# Side-chain edits in a nanobody directed at NITGR_810014

The target is the UPF0102 protein NITGR_810014 from Nitrospinota.

Target sequence: MTEERRKFGREGEAAAVRHLKKQGYRILETNFRSSAGEIDIIGEHNRSLVFIEVKTRADLEKGHPAEALTPRKQRKIGQVANQFLAQYKAGDRTCRFDVVAITGDPQNPKDWKIEVIQDAFRL

Starting nanobody (VHH), numbered sequentially along the chain: QVQLVETGGGLVQPGGSLRLSCTASGFTFSLYIMTWYRQAPGKQRELVAVINTGGSYTNYTDSVRGRFTISRDNTKNMVYLQMNSLKPEDTAVYYCNVILSGSWGQGTQVTVSS

Computed backbone of the complex, before any changes:
Amino acid sequence: MTEERRKFGREGEAAAVRHLKKQGYRILETNFRSSAGEIDIIGEHNRSLVFIEVKTRADLEKGHPAEALTPRKQRKIGQVANQFLAQYKAGDRTCRFDVVAITGDPQNPKDWKIEVIQDAFRL
Amino acid sequence: QVQLVETGGGLVQPGGSLRLSCTASGFTFSLYIMTWYRQAPGKQRELVAVINTGGSYTNYTDSVRGRFTISRDNTKNMVYLQMNSLKPEDTAVYYCNVILSGSWGQGTQVTVSS
């Protein structure tokens, strides 16, 4: 992964956090890592614990950013989410998986389109 | 072996309506976000609409918001695009999409002309 792509990902995650807060999410963790992998953002929204993946794309010609969530990726996110629930003894919480899709020129963050796709997949 | 087949296009007058259908096979349809795209002659393919796996979330490009409705039926492996109040600028080939497809299908032609 190039340094420019890595920077775009980091800036996308920061923008996602700011956008989610404006939409009424409370952010609990960012970049949560476990033995099964990583989740970009963990938060709360409408009394649900929400596991959130951020997907960025420079333009839509290559498809909608959320289209990158394969069944394998979904299962991996589910495994990490289960480890989070066990670690924090939150297994009785209502849970949801959301995607933040960001499209736009990495050089012009103020022009980015940010979309929160609630309940983007189920396990 | 992923296949997406678009139908329902045609010639319609401005202000008219069309309902596009997309039949999916070769994958577990209910696990994937689905999208509609369109491509007018000489233009880049553009996103039209997106729907989440359960159908509870939808979104649209600004030029069609309020006129087009995306929906899905996970029991029939179908995604739909209801297009109302059609305008000449909606003229394009329409494609449905899923990340698993390595190429675009034939699409379905929508022509809005008086």

All structures and outcomes described here come from computed predictions, and none has been measured.

## Trial 1: L31F

L31F, in CDR1 of the starting design, is predicted to be advantageous. Like the leucine it replaces, Phe31 rests against target Pro71 and has a backbone hydrogen bond to target Gln74. The partners are unchanged, so the gain may come from the closer fit of an aromatic face against a proline ring. This variant becomes the parent, the design on which further edits are made.

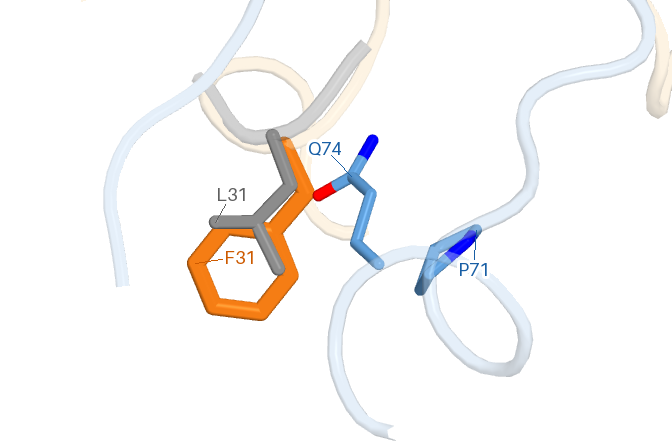
L31F beside target Pro71 and Gln74, with the old side chain in gray, the new one in orange and target residues in blue. These views use one predicted model apiece and draw its polar contacts as dashes; some don't hold up in repeat predictions, and the text doesn't count them.

## Trial 2: V50F+Y57E

The CDR2 pair V50F+Y57E is computed to be highly unfavorable. In the parent, Val50 only grazes target His64 and Glu115, while Tyr57 lies along target Val116 and Ile117, hydrogen-bonding to Glu115 and the Val116 backbone. The variant cannot be placed reliably on the target. Crowding at position 50, loss of the ring at 57 and a new negative charge near Glu115 are all plausible causes.

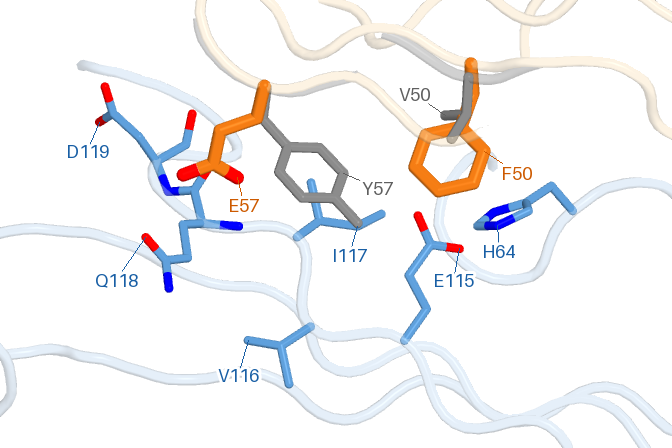
V50F+Y57E laid onto the parent's pose, with target His64 and Glu115 through Asp119.

## Trial 3: T53M

Predicted binding is much weaker with T53M in CDR2. The parent's Thr53 contacts target Phe121 and bonds to the backbone of target Ala120 through both its main chain and its hydroxyl. Methionine is longer and has no hydroxyl, which probably suits such a close approach poorly, although no dependable model of this complex emerges.

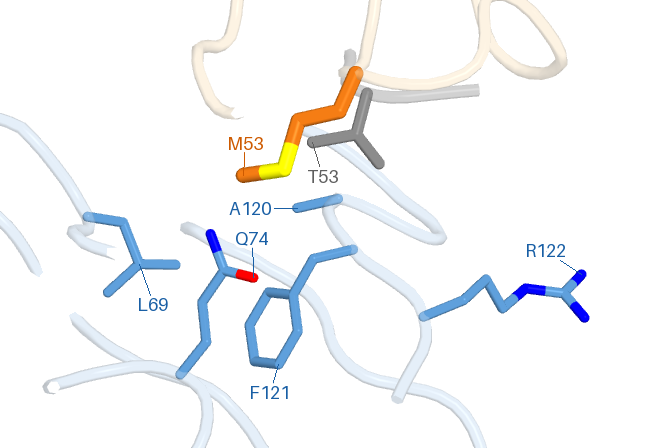
T53M among target Leu69, Gln74, Ala120, Phe121 and Arg122.

## Trial 4: Y57F

Y57F is predicted to be severely damaging to this parent. The edit removes only the hydroxyl of binder Tyr57, a residue that hydrogen-bonds to target Glu115 and the Val116 backbone. The variant's binding mode is left uncertain, suggesting that the interface in its present arrangement relies on that polar group.

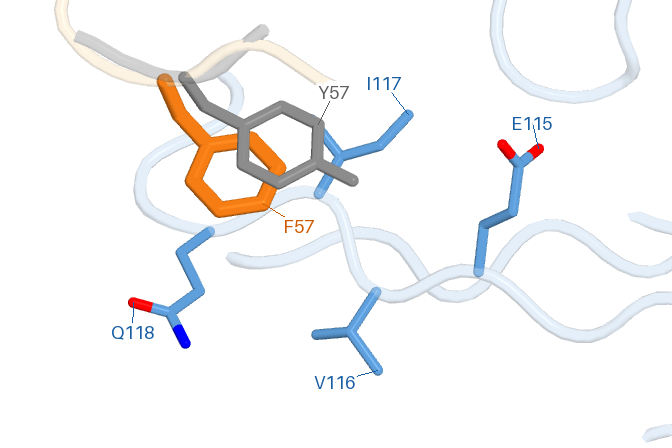
Y57F with target Glu115, Val116, Ile117 and Gln118.

## Trial 5: N97K+I99V

Together, the CDR3 edits N97K+I99V are predicted to stabilize the complex. Binder Asn97 hydrogen-bonds to target Glu67, whereas Lys97 hardly reaches it, so no salt bridge can be claimed. Binder Ile99 contacts target Glu67 and Ala68, and the smaller Val99 meets Glu67 and Pro71.

The nanobody also settles into a different position. Its Phe31 gives up the bond to target Gln74, pairs backbone to backbone with target Arg122, and lies against Arg122 and Leu123. Binder Tyr32 and Thr35 lose their packing against target Pro71 and Glu67, respectively. The new hold on the target's C-terminus may explain the gain, but neither edit can be credited alone. Both are carried forward.

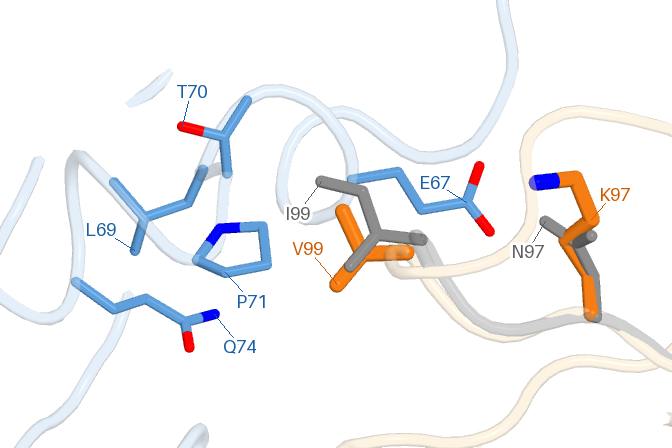
N97K+I99V, with the old binder laid onto the new pose, near target Glu67, Leu69, Thr70, Pro71 and Gln74.

## Trial 6: Y32W+V50A

Y32W+V50A, spanning CDR1 and CDR2, is predicted to destabilize the complex greatly. The parent's Tyr32 makes only glancing contact with target Gln74 and Ala120, and its Val50 now sits against target His64. The variant has no trustworthy placement. Tryptophan may be too bulky, or alanine may leave a gap beside His64, and the trial cannot separate these effects.

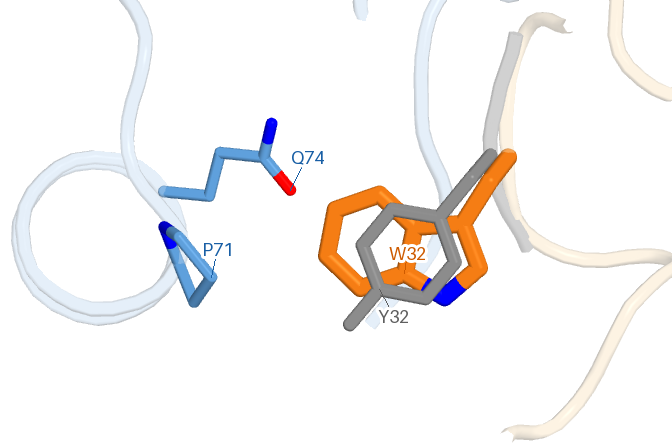
Y32W near target Pro71 and Gln74.

## Trial 7: Y57W

With Y57W, predicted binding is weaker. Binder Trp57 retains contact with target Glu115 and Ile117, but exchanges the hydrogen bond to Glu115 for one to the Val116 backbone. Packing is also lost between binder Asn59 and target Glu115, and between binder Val99 and target Pro71. The larger ring seems to be accommodated at the expense of other contacts.

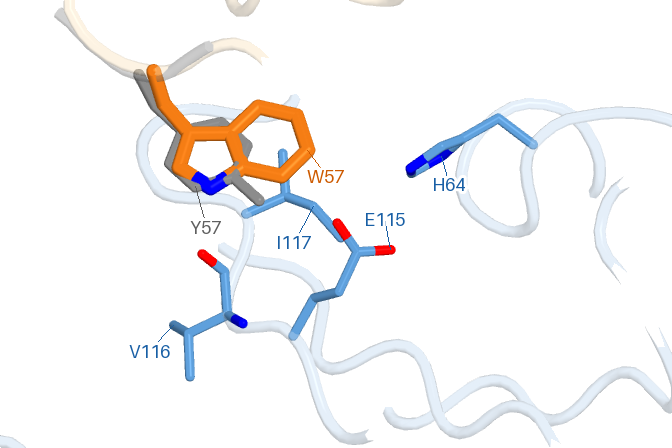
Y57W alongside target His64, Glu115, Val116 and Ile117.

## Trial 8: I33M

The CDR1 edit I33M is computed to be favorable. Binder Ile33 leans on target Ala120, whereas Met33 reaches target Ala66 and Ile117 and forms a main-chain hydrogen bond with the Ala120 backbone. A flexible, unbranched side chain plausibly fills this nonpolar space while letting the two backbones meet. Met33 is kept in the parent.

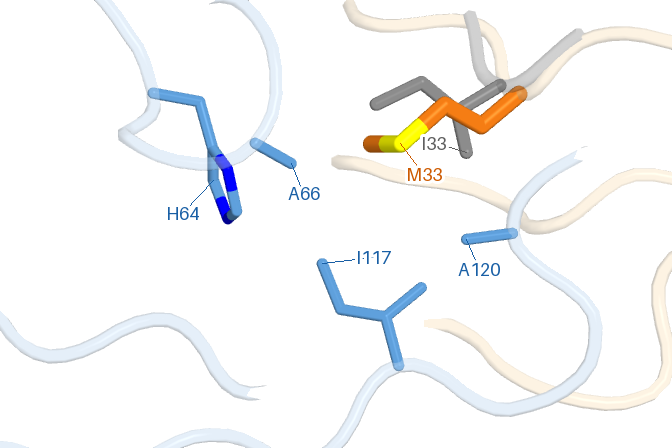
I33M amid target His64, Ala66, Ile117 and Ala120.

## Trial 9: S30A+M33V

S30A+M33V, both in CDR1, is predicted to be damaging. Binder residue 30 only brushes target Arg122, whether as serine or alanine. Binder Val33 touches target Ala120 but loses the backbone bond to it and the reach to Ala66 and Ile117, while binder Val99 parts from target Pro71. The contacts point toward the short, branched valine, although its effect is not isolated.

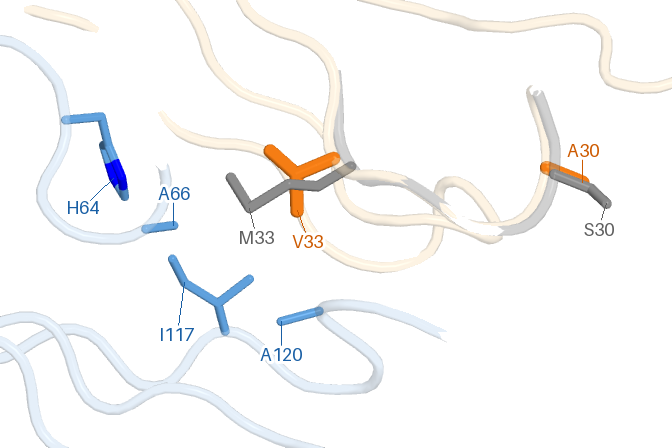
S30A+M33V with target His64, Ala66, Ile117 and Ala120.

## Trial 10: T53W

A large loss in predicted binding follows T53W. In the current parent, Thr53 hydrogen-bonds to the backbone and side chain of target Asp119 and to Arg122, nestling against both residues and Phe121. Binder Trp53 keeps these neighbors, but of the polar network only a bond to the Asp119 backbone survives. Binder Phe31 also loses target Leu123. New contacts, including a hydrogen bond from binder Gln44 to target Glu61, apparently do not compensate.

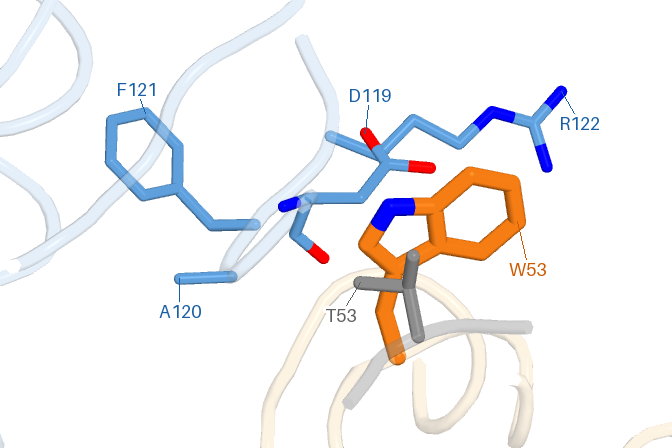
T53W beside target Asp119, Ala120, Phe121 and Arg122.

## Trial 11: Y57F

Made on the current parent, Y57F is predicted to be tolerated, with essentially no change. Binder Phe57 loses the hydrogen bond to target Glu115 but still covers Glu115, Val116 and Ile117. The contrast with trial 4 suggests that the hydroxyl matters less once the pose has moved and other contacts support it. The parent retains Tyr57.

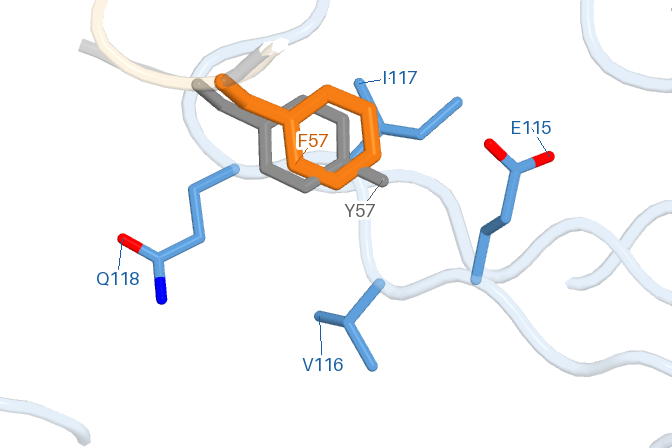
Y57F next to target Glu115, Val116, Ile117 and Gln118.

## Trial 12: N59Y

N59Y in CDR2 is computed to be unfavorable. Binder Asn59 touches and hydrogen-bonds to target Glu115, while Tyr59 lies against target His64 instead. Binder Tyr57 gains a bond to His64, but Tyr37, in the nanobody framework, loses its bond to the His64 backbone. The added bulk may disturb the fit around this histidine.

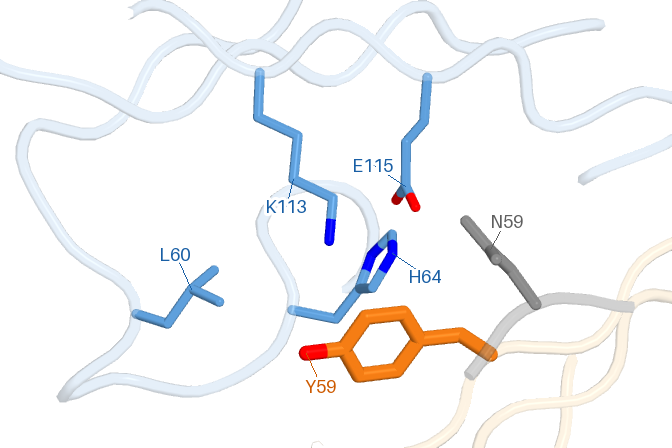
N59Y with target Leu60, His64, Lys113 and Glu115.

## Trial 13: N59K

N59K is predicted to destabilize the complex. Binder Lys59 forms a salt bridge with target Glu115, and binder Tyr57 gains a bond to target His64. However, binder Tyr37 again loses the His64 backbone, and binder Met33 and Val99 lose target Ala66 and Glu67, respectively. Both replacements at position 59 suggest that the compact asparagine preserves a surrounding fit worth more than the new contacts, even a charge pair.

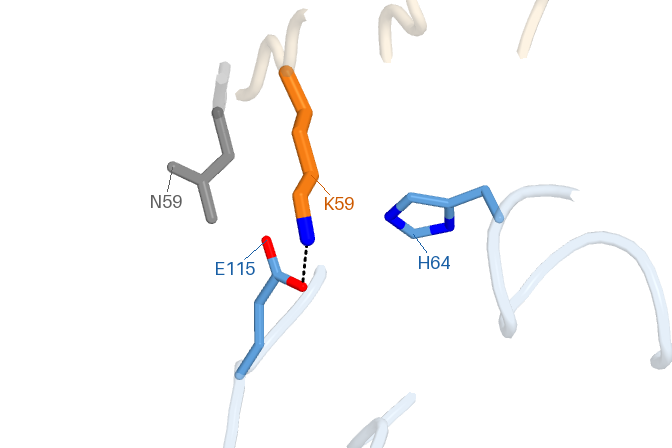
N59K near target His64 and Glu115.

## Trial 14: N52G

Predicted binding falls sharply with N52G in CDR2. Binder Asn52 hydrogen-bonds to the backbone of target Gln118, whereas glycine makes no lasting contact and may loosen the loop. The nanobody shifts, separating its Phe31 from target Leu123 and its Tyr37 from target Gly63 and His64. Binder Leu47 gains a backbone bond with target Glu61, but binder Glu46 now lies near that same negative charge. Asn52 therefore appears to help position the whole binding face.

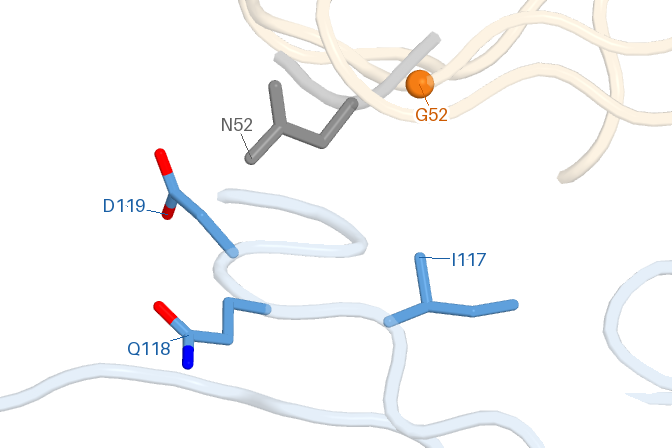
N52G beside target Ile117, Gln118 and Asp119.

## Trial 15: M33A+K97N

The combination M33A+K97N is predicted to be strongly damaging. Binder Ala33 keeps the backbone bond with target Ala120 but cannot reach Ala66 or Ile117, and binder Asn97 has no persistent partner. In the altered pose, binder Val2 meets target Pro65, and binder Phe27 and Tyr32 meet target Leu69. Meanwhile, binder Phe31 loses target Leu123, and binder Tyr37 loses target Gly63 and His64. This trial alone cannot divide the cost between the edits.

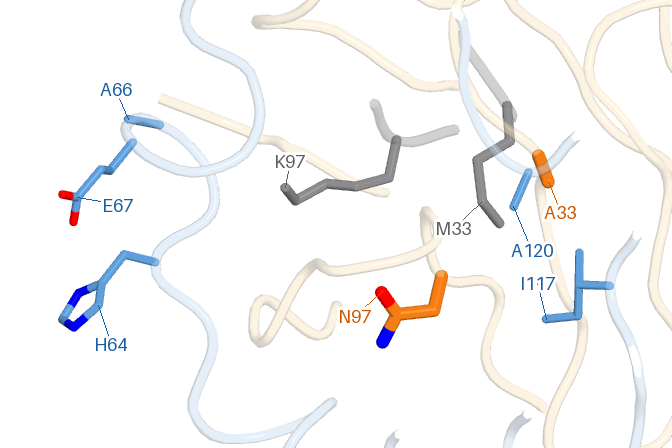
M33A+K97N with target His64, Ala66, Glu67, Ile117 and Ala120.

## Trial 16: T53H

T53H is computed to be very unfavorable. Binder His53 still contacts target Asp119, Phe121 and Arg122 and bonds to the Asp119 side chain, but the bonds to the Asp119 backbone and Arg122 disappear. Binder Phe31 also leaves target Leu123. Taken with methionine and tryptophan, histidine suggests that this site needs threonine's small size and well-placed hydroxyl, and that polarity alone is insufficient.

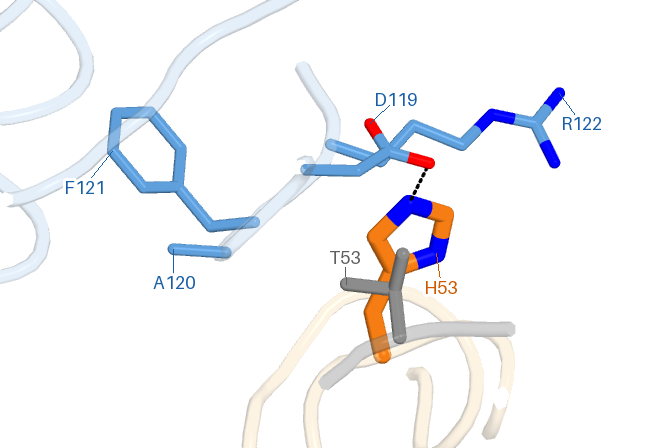
T53H among target Asp119, Ala120, Phe121 and Arg122.

## Trial 17: F31D

F31D weakens predicted binding. Binder Asp31 preserves both the backbone bond and the packing with target Arg122, but loses target Leu123. Although the charges are complementary, no salt bridge to Arg122 appears. Nonpolar surface seems more useful here than a carboxylate, which is costly to remove from water.

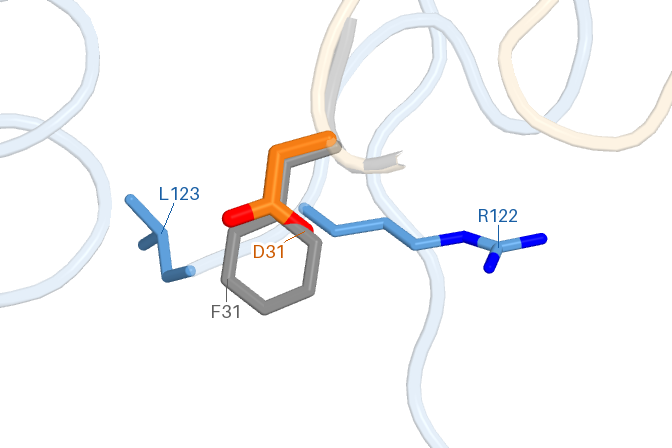
F31D with target Arg122 and Leu123.

## Trial 18: M33A

On its own, M33A is predicted to be damaging. Binder Ala33 touches target Ala120 and keeps the backbone bond, but gives up Ala66 and Ile117, supporting the idea that methionine's reach matters. The pose moves, costing binder Tyr37 its contact with target Gly63 and its bond to Glu67, and binder Val99 its contact with Glu67. The loss is smaller than in trial 15, so Lys97 appears preferable to asparagine, at least alongside Ala33. Its faint contact with the target does not explain why.

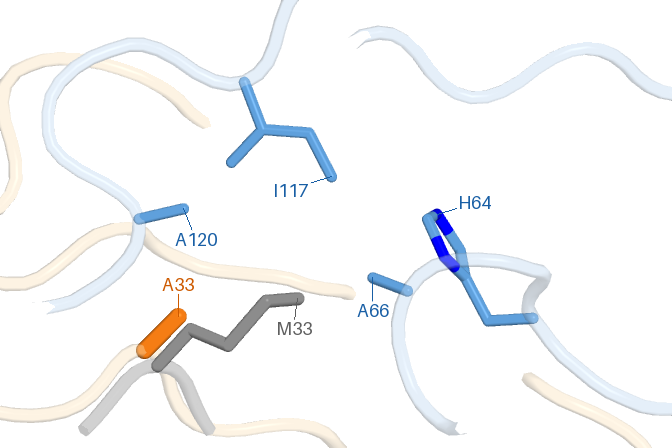
M33A near target His64, Ala66, Ile117 and Ala120.

## The resulting design

The best design carries L31F+I33M+N97K+I99V. Its predicted binding is much stronger than that of the starting nanobody, and the interface is modelled with moderate confidence.

Final sequence: QVQLVETGGGLVQPGGSLRLSCTASGFTFSFYMMTWYRQAPGKQRELVAVINTGGSYTNYTDSVRGRFTISRDNTKNMVYLQMNSLKPEDTAVYYCKVVLSGSWGQGTQVTVSS

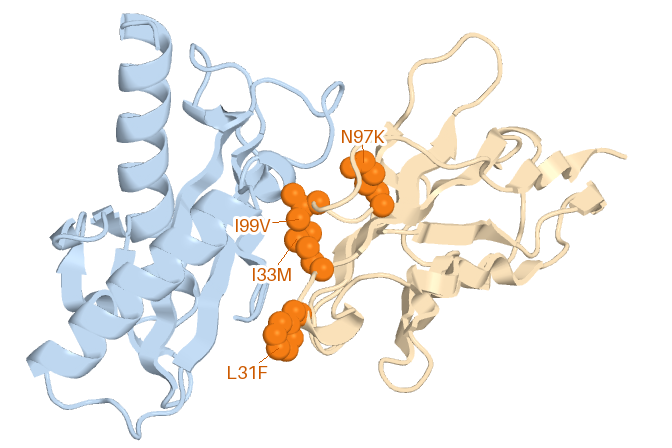
The whole final complex, with the target in pale blue, the binder in pale orange and side chains that differ from the start as orange spheres.

## What this target wants from a binder

The predictions favor a binder that follows the target's C-terminal stretch, Glu115 to Leu123, combining backbone hydrogen bonds with nonpolar contact. In CDR1, they favor an aromatic Phe31 against target Arg122 and Leu123, and a long, flexible Met33 reaching target Ala66 and Ile117. In CDR2, they favor compact polar residues: Asn52 for the backbone of target Gln118, Thr53 for target Asp119 and Arg122, and Asn59 for target Glu115. Binder position 57 suits a single aromatic ring, with tyrosine more dependable than phenylalanine across parents.

A second patch, from target Leu60 to Pro71, is held by the binder's framework residues Tyr37, Gln44 and Leu47 and by the nonpolar Val99 and Leu100 of CDR3. Lys97 and Val99 are favored as a pair.

The predictions disfavor larger side chains at binder positions 53 and 59, tryptophan at 57, glycine at 52, short or branched residues at 33, and aspartate at 31. They also caution against gaining a local contact, even a salt bridge, at the price of the bond between binder Tyr37 and target His64 or the packing between binder Phe31 and target Leu123.